A protein surface with acidic and basic patches side by side poses a chemical problem. A binder must place charges opposite suitable partners, pay for stripping water from them, and still fit the shape beneath. The surface here belongs to ribonuclease 3 from Betaproteobacteria, an enzyme that cuts double-stranded RNA. No binding was measured; every structure and outcome below comes from a prediction model.

The target sequence: MTSPTGLEQRLGYTFQDAALLRQALTHRSHSNLHNERLEFLGDAVLNLVAAQVLYERHPHWDEGELSRVRSLLVNREALFRMAQFLDLAPVIRLGSGELQGGGRQRSSILADTMEAVFGALYQDGGLTVAIPLIIRLLEQAGLDSAALQQGGNKDGKTRLQEWLQARHHPLPVYELLAREGVDHAPHFRVRCQMQGKEALGEGRSRRDAEQQAALNILQQLET

The starting binder, 63 residues long: MSRYYKYYGLSRYFSPELKKALEKVKRAIDDALDILRAEGYGYENPVFAKLDGAFYFLKYALR

Here is the predicted structure of the unmutated complex.
Amino acid sequence: MTSPTGLEQRLGYTFQDAALLRQALTHRSHSNLHNERLEFLGDAVLNLVAAQVLYERHPHWDEGELSRVRSLLVNREALFRMAQFLDLAPVIRLGSGELQGGGRQRSSILADTMEAVFGALYQDGGLTVAIPLIIRLLEQAGLDSAALQQGGNKDGKTRLQEWLQARHHPLPVYELLAREGVDHAPHFRVRCQMQGKEALGEGRSRRDAEQQAALNILQQLET
Amino acid sequence: MSRYYKYYGLSRYFSPELKKALEKVKRAIDDALDILRAEGYGYENPVFAKLDGAFYFLKYALR
């Protein structure tokens, strides 16, 4: 059973003004004193902290690289992962219609609420409180983004596509067979089919699993 | 997300029927994004990226 007191334990911070935390957890469907202004504030705070972390840790990156990576740290998926890490869903206050429609599991609501909690943290405790808490969440839940610079893995699917197109064959079909594991450590299995052949691939993302499947087909073609 | 705030209130003078229709579109996009994520797609997938942008455009346009 999760409560605001439980959330404060997971945050590692006890609010001086409990009403701020309650407001941050309140969706507009629930009441007029809702979290959208805190979401606005939290967006600014998160972007500041993310920018400062990147600036300090990557002194040789230019502004373009800093800006690109920051956007990956503060996007909807990163916020959703942080909200899942904190088990935020059970404590969000929703109106009855939104609750009956599955609102506690909706990633948009979870992401917006996460930003609002950052806004409330800043409002209650200032940057001294907000900075270390946001950094911890970025590190524990949000930092898959650095892997986006990994080239090479895209070559398998592109190579297979080019092989087929050179021979005027239809493009391959990829099918998700399973998603396993926990939300923060998923495992994907896919099938790639083309020209009566098939191969399986696995990975920590659908993209990686599809790349492996394509490479496995290419190996069959080379034999 | 802050790059979308310039779209605040674009629907201010739309009819209630049009706003209701656009809210349904926004909800459908939101549902599709949740399904895409569950299937392992993220921002590297162009369908995901374009739908995410469309969702936030509508979110702020309808405010």
């Amino acid at each position: 059973m999760t409560s605001p007191t439980g959330l404060e334990q997971r945050l590692g911070y006890t609010f001086q003004d409990a009403a701020l935390l309650r407001q941050a957890l309140t969706h507009r469907s629930h009441s007029n004193l809702h979290n959208e202004r805190l979401e606005f504030l939290g967006d600014a705070v998160l972007n500041l902290v993310a920018a400062q972390v990147l600036y300090e840790r990557h002194p040789h990156w230019d502004e373009g690289e800093l800006s690109r990576v920051r956007s990956l740290l503060v996007n909807r998926e990163a916020l959703f992962r942080m909200a899942q890490f904190l088990d935020l869903a059970p404590v969000i206050r929703l109106g009855s219609g939104e609750l009956q429609g599955g609102g506690r599991q909706r990633s948009s609501i979870l992401a917006d609420t996460m930003e609002a909690v950052f806004g409330a943290l800043y409002q209650d405790g200032g940057l001294t409180v907000a900075i270390p808490l946001i950094i911890r969440l970025l590190e524990q839940a949000g930092l898959d983004s650095a892997a986006l610079q990994q080239g090479g893995n895209k070559d398998g699917k592109t190579r297979l596509q080019e092989w087929l197109q050179a021979r005027h064959h239809p493009l391959p079909v990829y099918e998700l067979l399973a998603r396993e594991g926990v939300d923060h450590a998923p495992h994907f299995r896919v099938r790639c089919q083309m020209q009566g052949k098939e191969a399986l691939g696995e990975g920590r993302s659908r993209r990686d699993a599809e790349q492996q499947a394509a490479l496995n087909i290419l190996q069959q073609l080379e034999t | 997300m802050s790059r979308y705030y310039k779209y605040y209130g674009l629907s201010r003078y739309f009819s209630p029927e049009l706003k209701k229709a656009l809210e349904k579109v926004k909800r459908a996009i939101d549902d599709a994004l949740d399904i895409l994520r569950a299937e392992g797609y993220g921002y590297e997938n162009p369908v995901f990226a374009k739908l995410d942008g469309a969702f936030y455009f509508l979110k702020y346009a309808l405010r």

Each trial alters the current lead, initially this starting design. Replaced residues are always the binder's, and the partners they touch are the target's.

Trial 1 is M1Q+D30E+F48L. M1 rests on target E115 and F48 on target E77, while D30 forms salt bridges with target R76 and R106 and a hydrogen bond with S108. With these replacements, the binder ends up binding far worse in the prediction. The model cannot place it reliably, so no new contacts explain the loss.

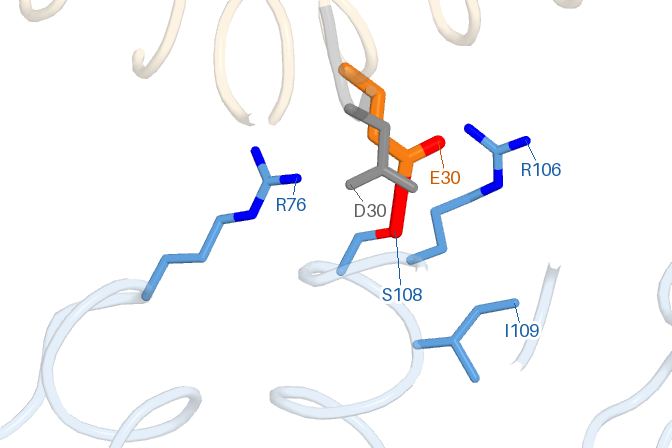
D30E beside target R76, R106 and S108, with the old side chain gray, the new one orange and target residues blue. Only one of the repeated predictions is pictured each time, with dashes for its possible hydrogen bonds; the text counts only contacts that most of the models share.

Trial 2 is R27Y+G40Y+E44Y. R27 pairs with target E98 and lies against R106, G40 grazes target F188 and R206, and E44 leans on target R207. Judged against the current lead, the predicted hold is much looser. No trustworthy pose emerges. Tyrosine cannot form R27's salt bridge, though the added bulk elsewhere could also matter.

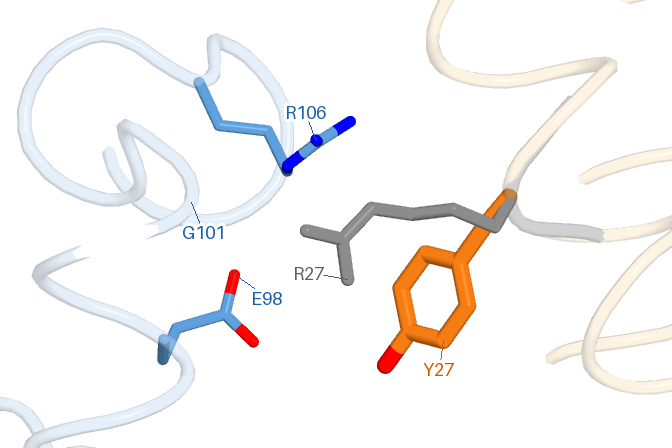
R27Y near target E98 and R106, with the variant laid onto the earlier design's pose.

Trial 3 is D34S+E39R+G40A. D34 bridges to target R76 and hydrogen-bonds to S107, while binder E39 and G40 only brush the region around target F188 and R206. Owing to these replacements, the modelled complex weakens. The binder shifts, S34 and R39 find no lasting partner, and binder L33 leaves target R76. Losing the carboxylate at 34 is a plausible cause.

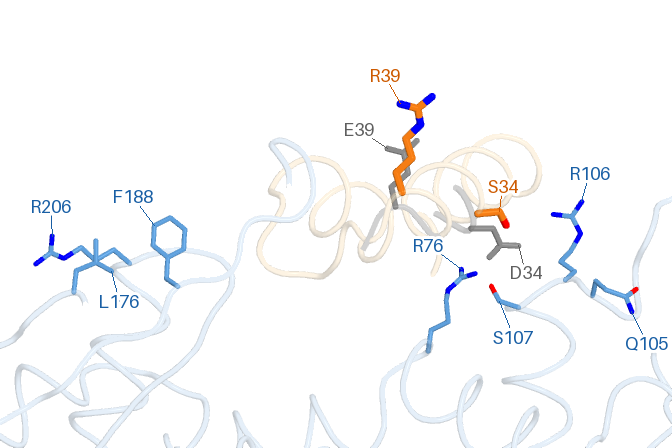
D34S+E39R with target R76, S107, F188 and R206.

Trial 4 is Y5R, at a loop position with no consistent target contact. The model reports improved binding, and this becomes the current lead. R5 forms salt bridges with target E39 and D43 and packs against F40. This single replacement earns the credit, probably because arginine offers a positive tip to the acids and a long stem to the ring.

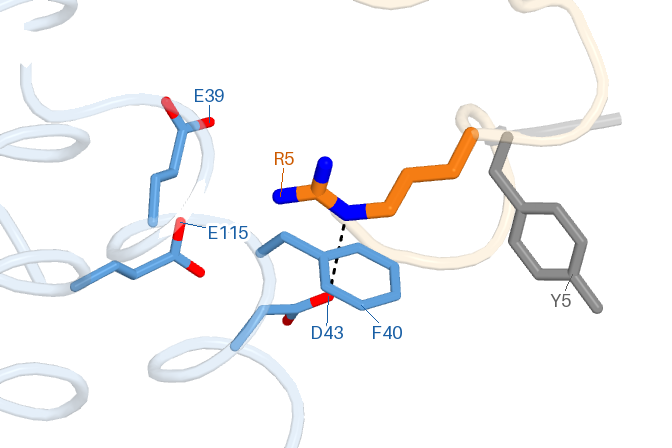
Y5R with target E39, F40 and D43.

Trial 5 is Y41D+Y43H+D52Y. Y41 hydrogen-bonds to target R206, Y43 lies across target N75 and E77 and bonds to the R76 backbone, and D52 skims R76. The predicted interface is likely about as good as the current lead's, which stays. D41 loses contact, but H43 bonds to target E77 and Y52 to the R76 backbone, so gains and losses may cancel.

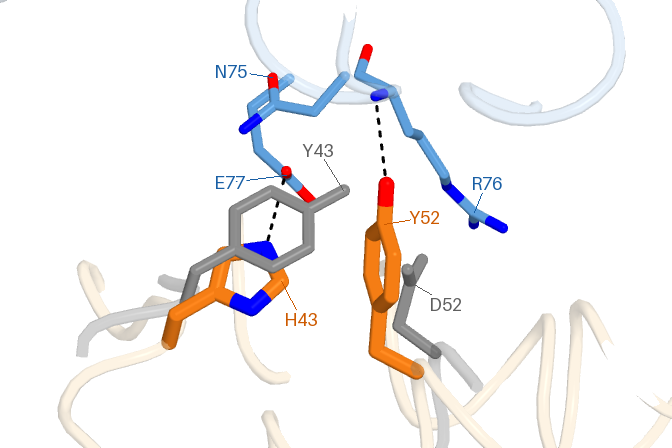
Y43H+D52Y with target N75, R76 and E77.

Trial 6 is S2T+R27K+Y60N. S2 grazes target D43, R27 pairs with target E98, and Y60 hydrogen-bonds to target E39. This time the binder ends up with far worse predicted binding. Its placement is too uncertain to interpret. Lysine keeps the charge at 27, so arginine's reach and flat head may matter, but the other replacements cloud that inference.

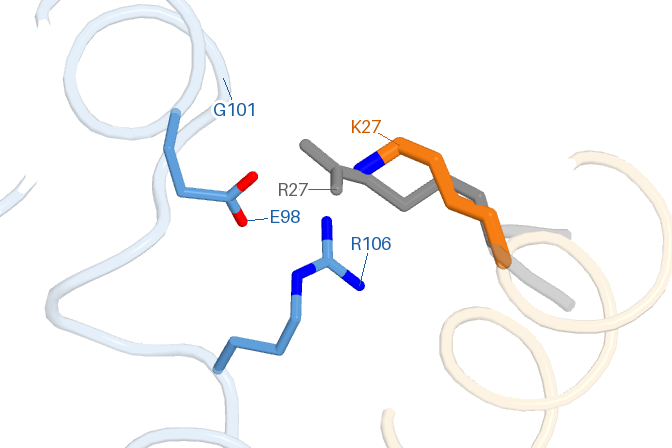
R27K near target E98 and R106.

Trial 7 is D31N, on the first helix, where D31 forms a salt bridge with target R106. Judged against the current lead, the computed hold is neither firmer nor looser, and the replacement is set aside. N31 hydrogen-bonds to the same arginine, suggesting that a neutral polar group suffices here.

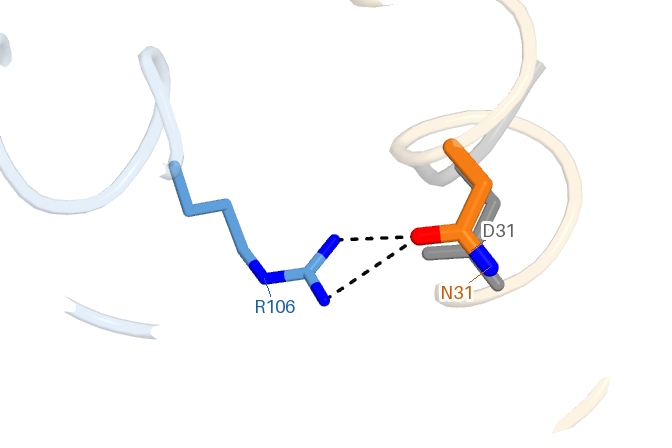
D31N beside target R106.

Trial 8 is R5A+E39D+F55L. R5 engages target E39, F40 and D43, the backbone of binder E39 bonds to target R206, and F55 sits on target S108. With this set, the predicted complex weakens sharply. No dependable pose remains. Alanine cannot supply R5's salt bridges, which probably contributes.

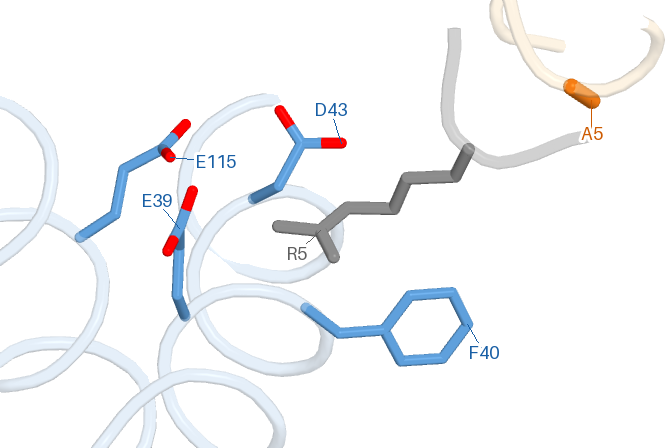
R5A near target E39, F40 and D43.

Trial 9 is G40S+E44D+K59N. G40 brushes target F188 and R206, E44 rests on target R207, and K59, on the second helix, bridges target E39 and D112. The model's verdict is impaired binding. None of the new residues keeps a stable contact. Short, neutral asparagine seems a poor substitute for a lysine serving two acids.

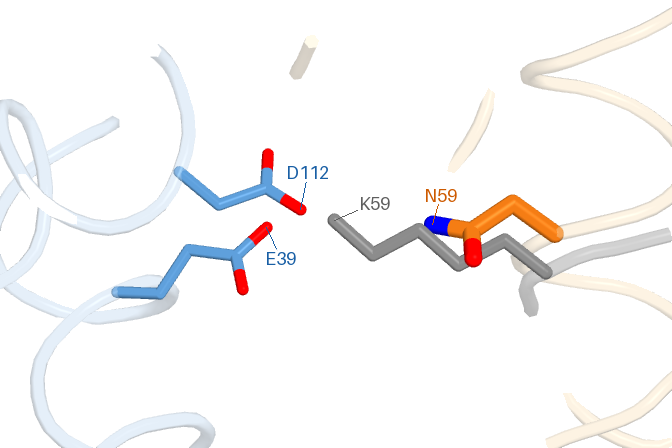
K59N with target E39 and D112.

Trial 10 is A38E+F48N+F55Q. The A38 backbone bonds to target R179, F48 packs against target E77, and F55 against target S108. The modelled interface is likely far worse than the current lead's. E38 and N48 lose contact, and Q55 only grazes S108. Binder D30 and D34 also lose their salt bridges, so removing the two rings may unsettle the wider interface.

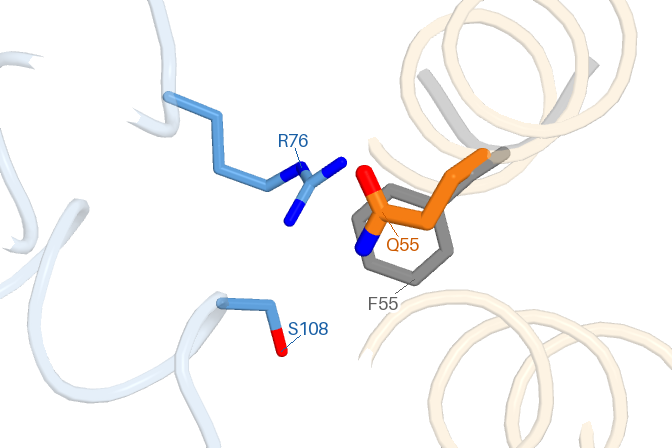
F55Q near target R76 and S108.

Trial 11 is I35E+R37M+Y43S. I35 has no regular partner, R37 lies on target E77 and F80, and Y43 covers target N75 and E77 and bonds to the R76 backbone. Here the binder ends up binding better in the model, and all three replacements enter the current lead. M37 packs against target R76, E77, F80 and S107, S43 hydrogen-bonds to N75 and E77, and E35 stays out of contact. Methionine may fit without bringing positive charge near R76, and serine may let the loop approach closely, but neither is tested alone.

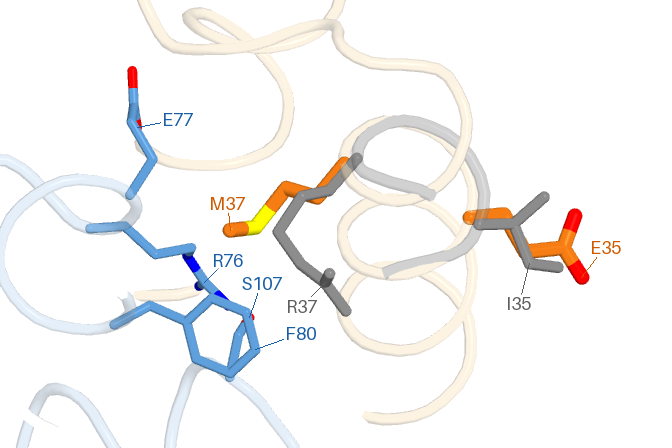
R37M+I35E with target R76, E77, F80 and S107.

Trial 12 is D30E+F48M+Y56F. D30 holds target R76, R106 and S108, F48 skims target R76 and E77, and Y56 hydrogen-bonds to target D112. Against the current lead, the expected hold is looser. E30 keeps the S108 bond but loses both salt bridges, while F56 packs on R76 and M48 just grazes it. Glutamate's extra carbon may misplace the charge, which would also fit trial 1.

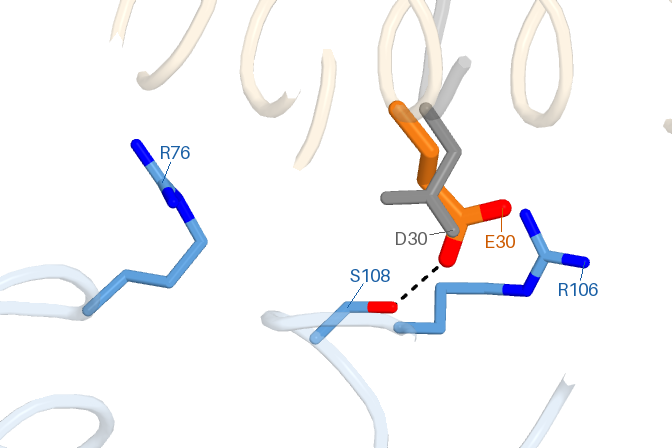
D30E with target R76, R106 and S108.

Trial 13 is Y41K+F48Y+D52E. Y41 bonds to target R206, F48 brushes target R76 and E77, and D52 forms a salt bridge with R76. Owing to these replacements, the predicted complex strengthens, and they are carried forward. K41 makes no lasting contact, and Y48 and E52 touch only lightly, which does not explain the gain. The benefit may be indirect, since binder D34 regains its bridge to target R76.

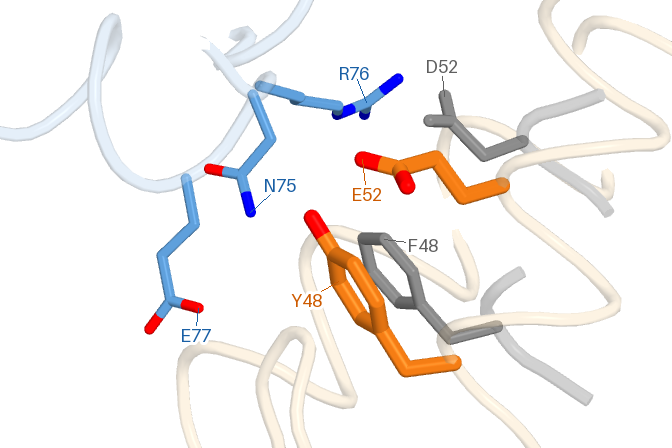
F48Y+D52E with target N75, R76 and E77.

Trial 14 is G42R+F55H+K59H. G42 grazes target E77, F55 rests on target S108, and K59 bridges target E39 and D112. The model returns severely impaired binding. R42 gains a salt bridge with E77 and H55 moves onto R76, but H59 keeps only a hydrogen bond to E39, and binder R5 loses target E39 and F40. Histidine, mostly uncharged at neutral pH, probably cannot do lysine's job.

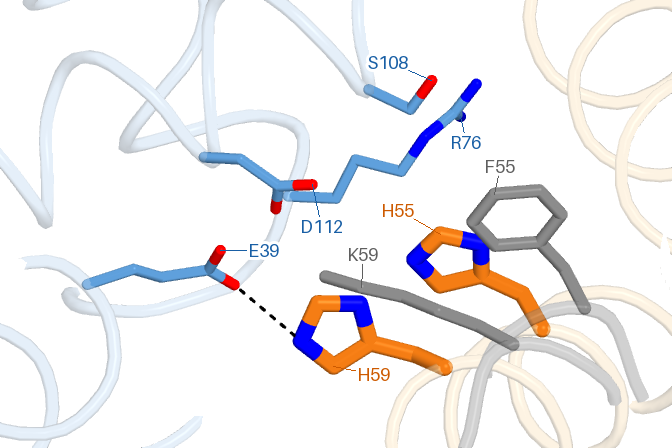
K59H+F55H with target E39, R76, S108 and D112.

Trial 15 is R5H+M37F+G42R. R5 holds target E39, F40 and D43, M37 packs on target E77, and G42 lightly touches it. The computed interface is likely much poorer than the current lead's. H5 still meets F40 and D43 but forms no salt bridge. F37 spreads over E77, F80 and S107, and R42 pairs with E77, yet binder S43 loses hydrogen bonds to target N75 and E77. The larger side chains may distort this loop.

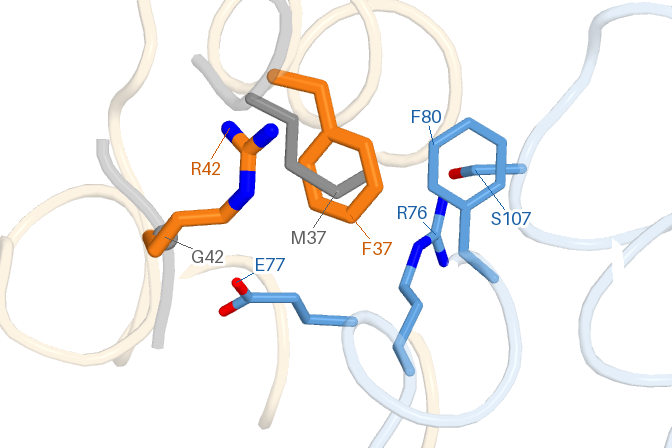
M37F+G42R with target R76, E77, F80 and S107.

Trial 16 is R5Y+R27D+S43E. R5 bridges target E39 and D43, R27 pairs with target E98, and S43 hydrogen-bonds to target N75 and E77. As for this variant, the binder ends up with much worse predicted binding. Y5 packs on F40 and D43 without salt bridges, D27 loses contact, and E43 rests on target L72. Putting acids where partners of E98 and E77 used to be probably adds repulsion.

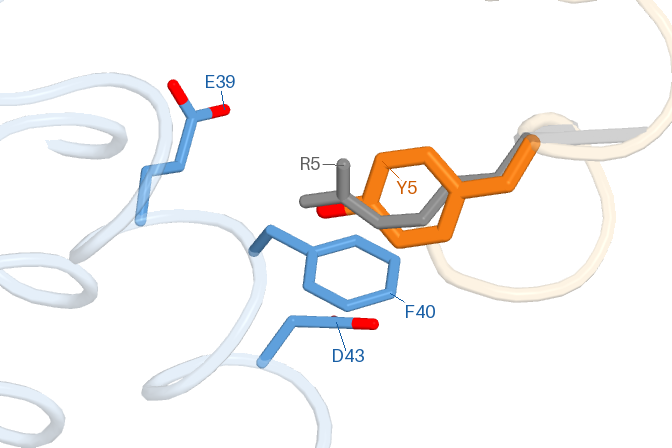
R5Y with target E39, F40 and D43, the old binder laid onto the new pose.

Trial 17 is D31N+E44M+Y56D. D31 bridges to target R106, E44 sits near the like charge of target E77, and Y56 lies on target R76. Judged against the current lead, the modelled hold is firmer, and all three are kept. N31 hydrogen-bonds to R106, M44 packs against target L72, and D56 has no consistent partner. D31N alone made little difference earlier, so exchanging repulsion for nonpolar packing at 44 is a reasonable, though unisolated, explanation.

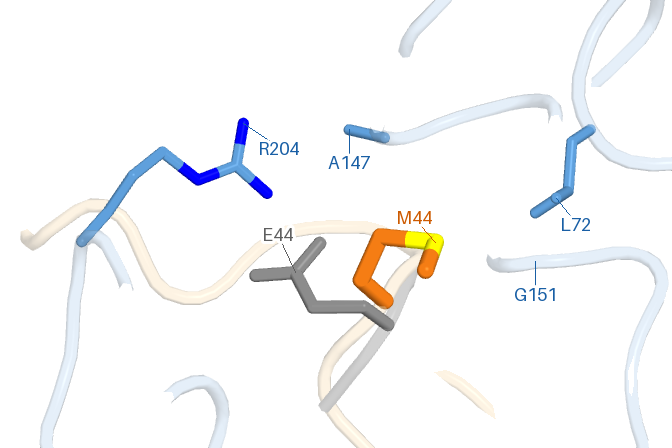
E44M with target L72, A147, G151 and R204, the old binder laid onto the new pose.

That variant is the best overall, with a confidently modelled interface and far better predicted binding than the start. It carries Y5R+D31N+I35E+R37M+Y41K+Y43S+E44M+F48Y+D52E+Y56D.

Its sequence: MSRYRKYYGLSRYFSPELKKALEKVKRAIDNALDELMAEGKGSMNPVYAKLEGAFDFLKYALR

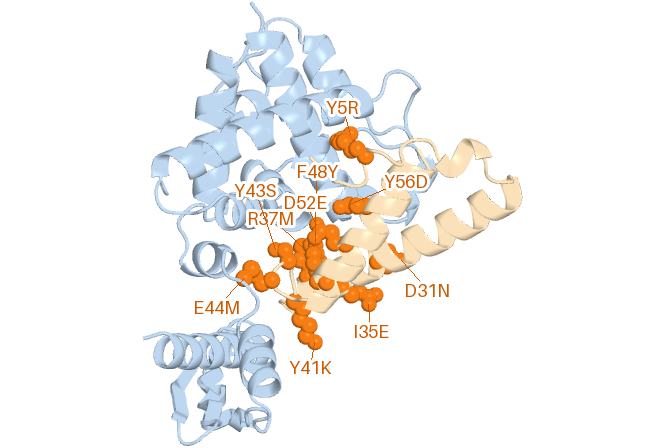
The final complex, with the target pale blue, the binder pale orange and side chains that differ from the start as orange spheres.

The predictions favor a binder that answers each charged patch separately. The target's acidic group of E36, E39, D43 and D112 wants long, positive side chains, supplied by binder R5, K59 and R63, while target E98 pairs with binder R27. Target R76, R106, S107 and S108 suit aspartates at binder positions 30 and 34, with a neutral amide sufficient at 31. Packing comes from binder L33 on target R76, M37 on E77 and F80, M44 on L72, and F55 on S108. A small hydrogen-bonding serine at binder 43 suits target N75 and E77.

The predictions argue against removing the positive charge at binder 5 or 59, replacing R27 or F55, lengthening D30, stripping the acid from 34, or enlarging the loop glycines at 40 and 42. These cautions rest on combined replacements, so they are less certain than the predicted benefit of arginine at position 5.